Student: Which surface does this nanobody cover on its target, an mRNA interferase from Curtobacterium sp. Leaf261?

The target sequence is: MVIRRGDVHWARLTQTDGLVKRRPVLVVQADRFNRSRIGSVLVVPLTSNTAAGEYPGNVFVPSSVSGLARDSVVTTPEVRSLQRHEVDERIAELPLSLVRDVDRGLRLVLGL

The starting nanobody is: EVQLVESGGGLVQPGGSLRLSCAASGVTSNDNAMGWFRQAPGKGREFVATHISEDGKSRTNYADSVKGRFTISRDNAGNSVYLQMNSLRAEDTAVYYCLFYDLSLDPDGKRKSYWGQGTQVTVSS

Tutor: It covers a short helix and its flanking loops, from the target's Pro62 to Gly67, and a stretch from Ala92 to Asp101 that runs from a strand into another helix. Numbering is sequential along each chain, not an antibody scheme. All structures here, and all verdicts on binding, are computed rather than measured. Each trial alters the best design so far, called the template.

Student: The first trial combines E54F and R59G in CDR2. The binder's Glu54 touches the target's Pro95 and hydrogen-bonds to Leu96 and Ser97, while Arg59 forms a salt bridge with Glu93 and bonds to the Leu94 backbone. Does the pair compromise binding?

Tutor: Yes, severely, by prediction. No reliable bound arrangement emerges. Phenylalanine cannot make glutamate's hydrogen bonds and glycine has no side chain, but this trial cannot apportion the blame.

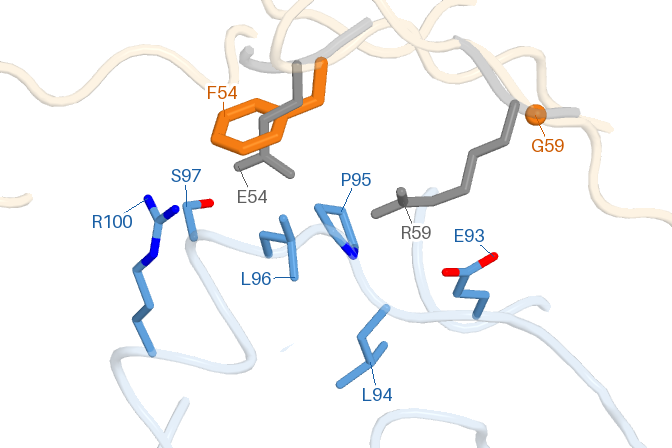
E54F and R59G near the target's Glu93 to Ser97, with old side chains gray, new ones orange and target residues blue. In every panel, a dashed line is a polar contact in that particular model; the text goes by what most predictions agree on, which may be fewer bonds.

Student: Leu103, in the binder's CDR3, rests against the target's Pro95. Is binding lost with L103F?

Tutor: Yes, predicted binding declines, and the binder's placement becomes uncertain. The rigid ring may be harder to accommodate here than leucine.

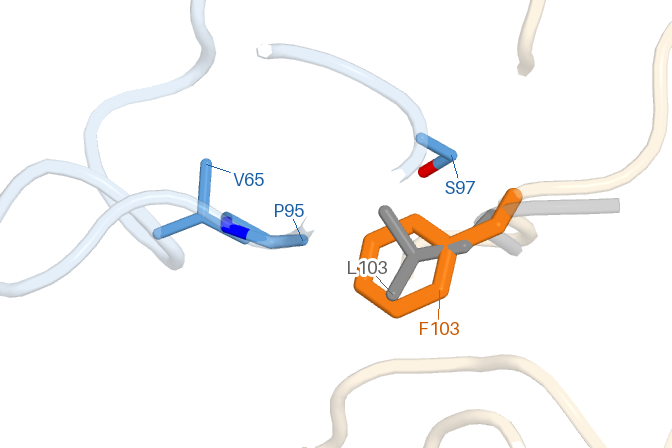
L103F with the target's Val65, Pro95 and Ser97.

Student: Arg111, also in CDR3, forms a salt bridge with the target's Asp101. Does R111L leave binding intact?

Tutor: No, it greatly impairs modelled binding, leaving no trustworthy complex. Leucine is shorter and uncharged, so losing the salt bridge is a likely cause.

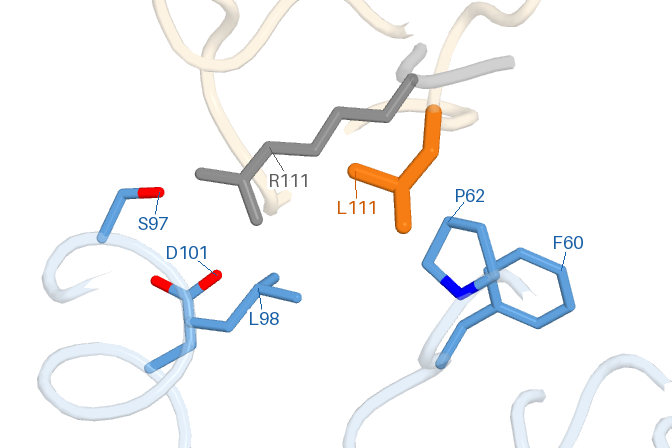
R111L with the target's Ser97, Leu98 and Asp101.

Student: The binder's Thr50, in CDR2, touches the target's Ser64 and hydrogen-bonds to its backbone. Would T50R disrupt binding?

Tutor: Yes, heavy disruption is predicted, with no convincing fit. A long, charged arginine probably lacks room where the small threonine meets the short helix.

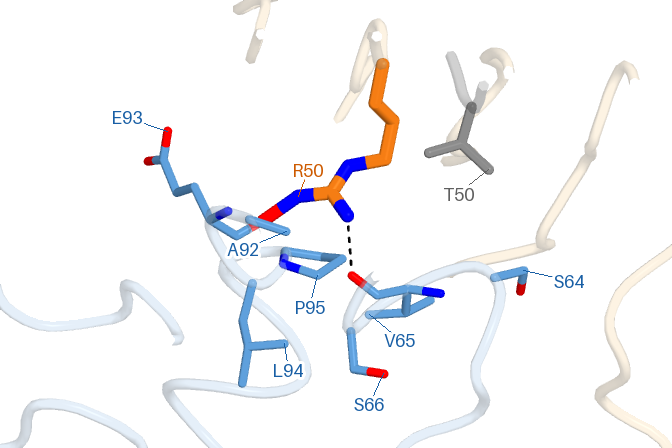
T50R with the target's Ser64, Val65 and Ala92 to Pro95.

Student: Next, L103F comes with S113R in CDR3. Leu103 lies against the target's Pro95, and Ser113 only grazes Pro62 and Ser64. Is that bad news for binding?

Tutor: Neither good nor bad, in the prediction, so the template stays. Phe103 touches Val65 and Pro95, while Arg113 touches Pro62 and forms a salt bridge with the target's Asp71. The binder's Arg59 gains a bond to the Glu93 backbone, and Ile52 loses Pro95. Since L103F alone does worse, Arg113 seems to offset its cost.

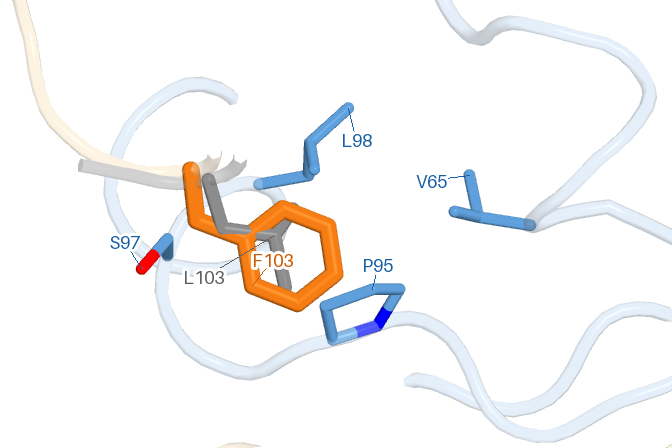
L103F with the target's Val65, Pro95, Ser97 and Leu98.

Student: The binder's Leu105, in CDR3, has no stable contact with the target. Would L105K hurt its grip?

Tutor: No, it is expected to improve it greatly, and this becomes the template. Lys105 forms a salt bridge with the target's Asp101, joining Arg111 there. That attraction apparently outweighs the nearby positive charge of the target's Arg104.

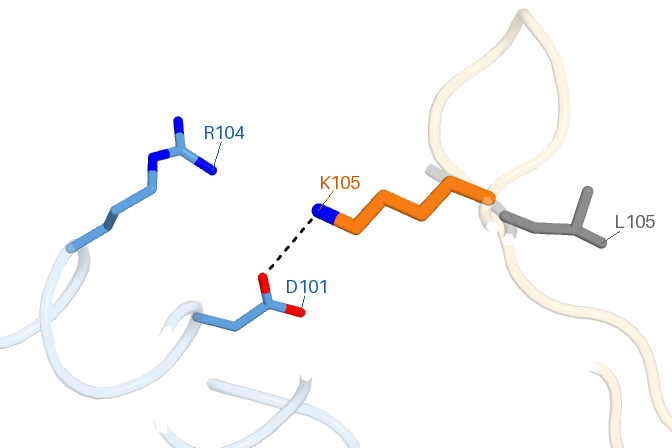
L105K with the target's Asp101 and Arg104.

Student: Now come Y101E and R111K. The binder's Tyr101, in CDR3, touches the target's Pro62 and Val65, and Arg111 pairs with the target's Asp101. Do these changes compromise binding?

Tutor: Yes, the computed loss is large, and no dependable complex forms. Glutamate puts a charge beside nonpolar residues, while lysine keeps arginine's charge but not its reach or hydrogen-bonding geometry. Either change could be responsible.

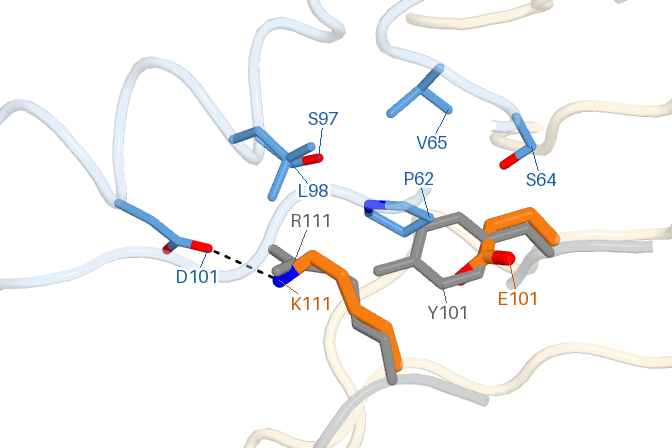
Y101E and R111K with the target's Pro62, Ser64, Val65 and Asp101.

Student: Returning to the binder's Leu103, against the target's Pro95, is binding lost with L103I?

Tutor: Yes, it falls sharply in the prediction. Ile103 still touches Pro95, so the contacts don't explain the drop. Given the phenylalanine result too, leucine's particular shape may matter more than hydrophobicity alone.

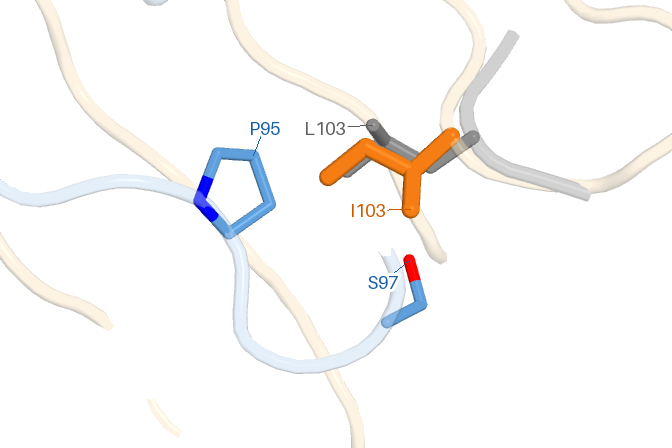
L103I with the target's Pro95 and Ser97.

Student: The binder's Arg59 lies along the target's Glu93, pairs with its charge and bonds to the Leu94 backbone. Does R59Y leave binding intact?

Tutor: Yes, predicted binding is essentially untouched, and the template keeps arginine. Tyr59 rests on Glu93 without either polar link, suggesting those links are dispensable. In the framework, Asn61 gains a bond to the target's Val65 backbone, and Phe37 loses touch with Ser63.

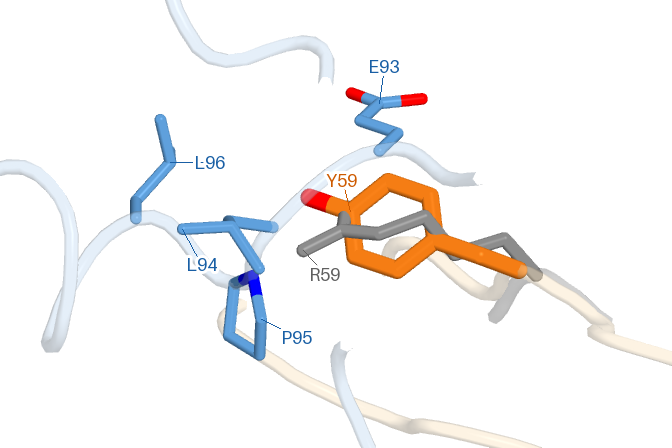
R59Y with the target's Glu93, Leu94, Pro95 and Leu96.

Student: The binder's Glu54 touches the target's Pro95 and Leu96, bonding to the backbones of Leu96 and Ser97 and to the Ser97 side chain. Would E54Q disrupt binding?

Tutor: Yes, modelled binding is weaker. Gln54 keeps the other contacts but loses the Ser97 backbone bond. These target residues begin a helix, where exposed backbone NH groups welcome a carboxylate, so a neutral amide is probably a poorer cap.

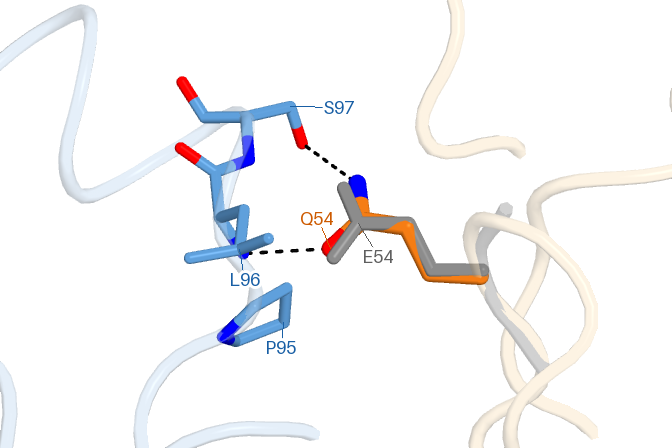
E54Q with the target's Pro95, Leu96 and Ser97.

Student: Is R59S bad news, given the binder arginine's links to the target's Glu93 and Leu94?

Tutor: Neither good nor bad, as computed, and the template is unchanged. Ser59 hardly reaches Glu93, so neither charge nor bulk seems necessary here. That points to E54F as the likelier culprit in the first trial, although glycine at 59 is untested alone.

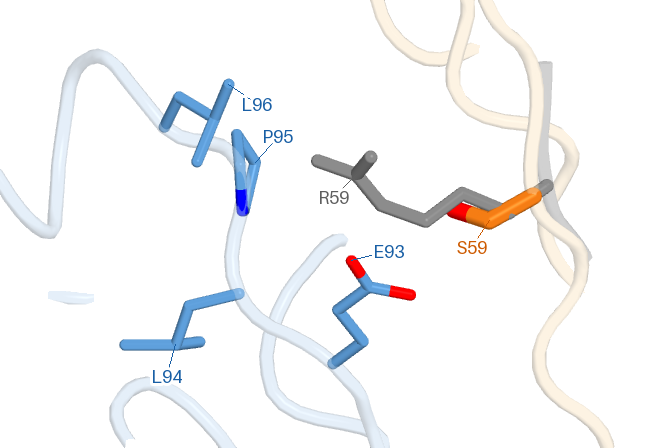
R59S with the target's Glu93, Leu94, Pro95 and Leu96.

Student: Would R111T, replacing the arginine that pairs with the target's Asp101, hurt the binder's grip?

Tutor: Yes, it is predicted to weaken binding greatly, with no credible docking. Threonine is polar but short and neutral. Lys105 apparently cannot stand in for Arg111.

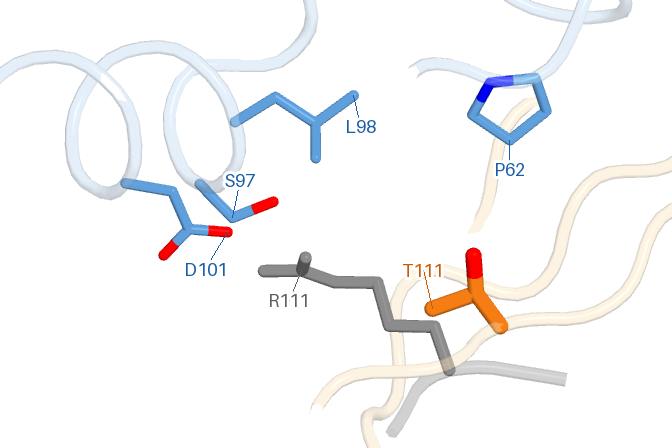
R111T with the target's Ser97, Leu98 and Asp101.

Student: The binder's Ala33, in CDR1, only brushes the target's Val65. Does A33V compromise binding?

Tutor: No, it is a predicted improvement and joins the template. Val33 settles against Val65, its extra methyl groups probably filling a small nonpolar gap. The binder's Asn61 also gains a bond to the Glu93 backbone.

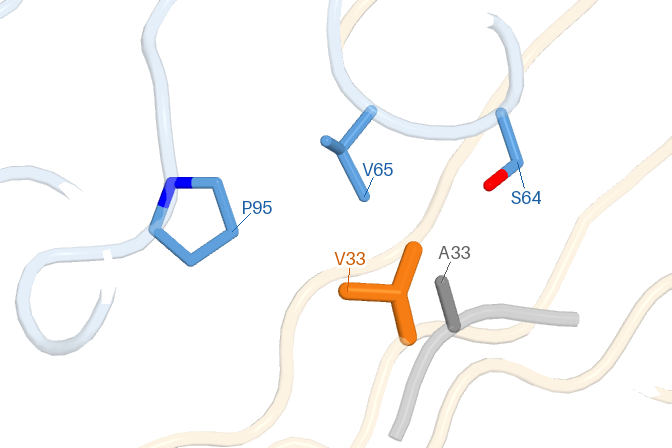
A33V with the target's Ser64, Val65 and Pro95.

Student: The binder's Glu54 still touches the target's Pro95 and Leu96 and hydrogen-bonds to the start of that helix. Is binding lost with E54D?

Tutor: Yes, computed binding declines. Asp54 keeps the hydrogen bonds but no longer nestles against Leu96, which the binder's Asp55 now touches. Together with the glutamine result, this suggests that both length and charge count.

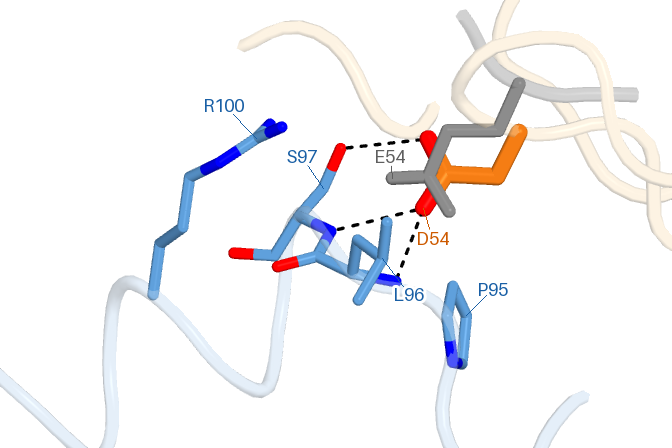
E54D with the target's Pro95, Leu96, Ser97 and Arg100.

Student: Next are D55E and Y101A. The binder's Asp55, in CDR2, forms a salt bridge with the target's Arg100, and Tyr101 touches Pro62 and Val65. Does this pair leave binding intact?

Tutor: Yes, and it improves predicted binding, so both enter the template. Glu55 keeps the salt bridge, Ala101 merely skims Ser64 and Val65, and Arg59 loses its Leu94 backbone bond. The contacts don't explain the gain. Longer reach at 55 or less crowding at 101 might help, but neither change is isolated.

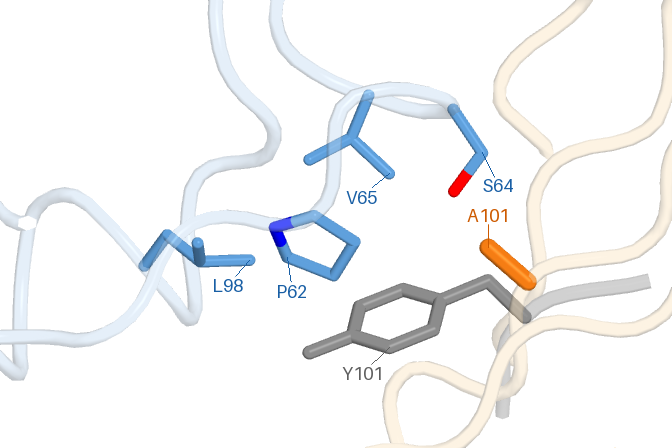
Y101A with the target's Pro62, Ser64, Val65 and Leu98.

Student: Now E54D comes with S113Y. The binder's Glu54 caps the target's helix at Leu96 and Ser97, and Ser113 now hydrogen-bonds to Ser64. Would these disrupt binding?

Tutor: Yes, the predicted disruption is severe, and the complex cannot be placed reliably. E54D alone is already unfavorable on the previous template. Tyrosine may add to that by removing serine's bond, but its share is uncertain.

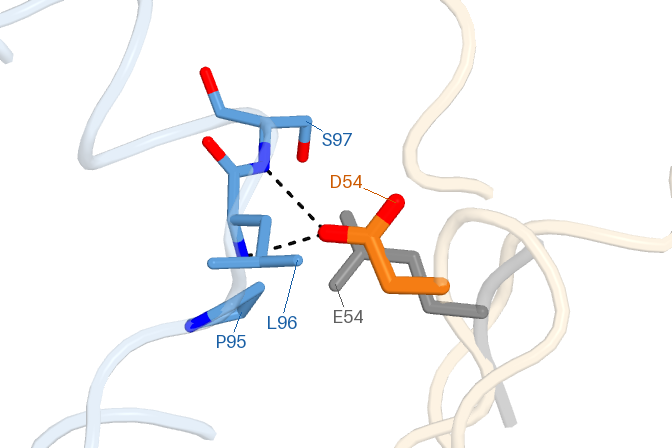
E54D with the target's Pro95, Leu96 and Ser97.

Student: The binder's Ala101 makes only faint contact with the target's Ser64 and Val65. Is A101S bad news?

Tutor: Yes, it is bad news for modelled binding. Ser101 hydrogen-bonds to Ser64, but the binder's Ser113 loses its own bond there, and framework Trp115 loses contact with that residue. The new hydroxyl seems to displace better interactions.

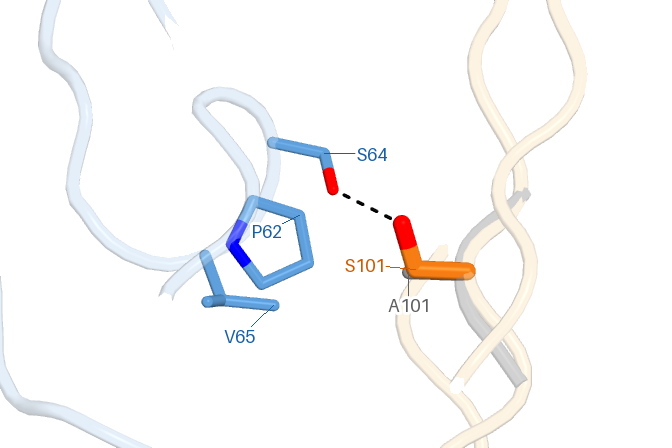
A101S with the target's Pro62, Ser64 and Val65.

Student: Which design is best overall?

Tutor: The template carrying A33V, D55E, Y101A and L105K. It is predicted to bind far better than the starting nanobody, with a confidently modelled interface.

Its sequence is: EVQLVESGGGLVQPGGSLRLSCAASGVTSNDNVMGWFRQAPGKGREFVATHISEEGKSRTNYADSVKGRFTISRDNAGNSVYLQMNSLRAEDTAVYYCLFADLSKDPDGKRKSYWGQGTQVTVSS

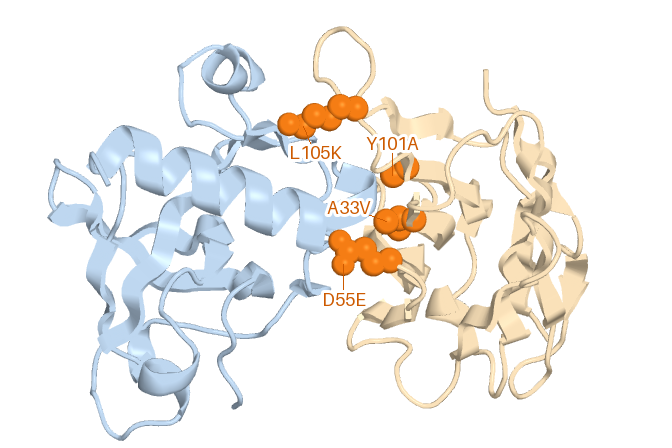
The final complex, with the target pale blue, the binder pale orange and side chains that differ from the start as orange spheres.

Student: So what does this target want from a binder?

Tutor: The predictions favor complementary charges along the target's helix from Leu96 to Asp101. Its start wants a glutamate at binder position 54, preferred over both glutamine and aspartate. The target's Asp101 wants arginine at 111, supported by lysine at 105, the clearest single gain. The target's Arg100 pairs with an acid at 55.

The nonpolar spots favor a close fit: leucine at 103 against Pro95, which Ile52 also touches, and valine at 33 against Val65. Around the target's Ser64, the favored design has a small alanine at 101, adopted together with Glu55, and keeps contacts from Leu99, Ser113 and Trp115. Framework Phe37 and Phe47 cover Gly67, and Asn61 meets Arg90, Ala92 and Glu93, though none of these framework positions is varied. Position 59 is tolerant, accepting tyrosine or serine despite arginine's salt bridge.

The predictions argue against removing the charge at 111, shortening or neutralizing Glu54, putting arginine at 50, replacing Leu103 with isoleucine or with phenylalanine alone, and adding a serine at 101 that competes for the target's Ser64.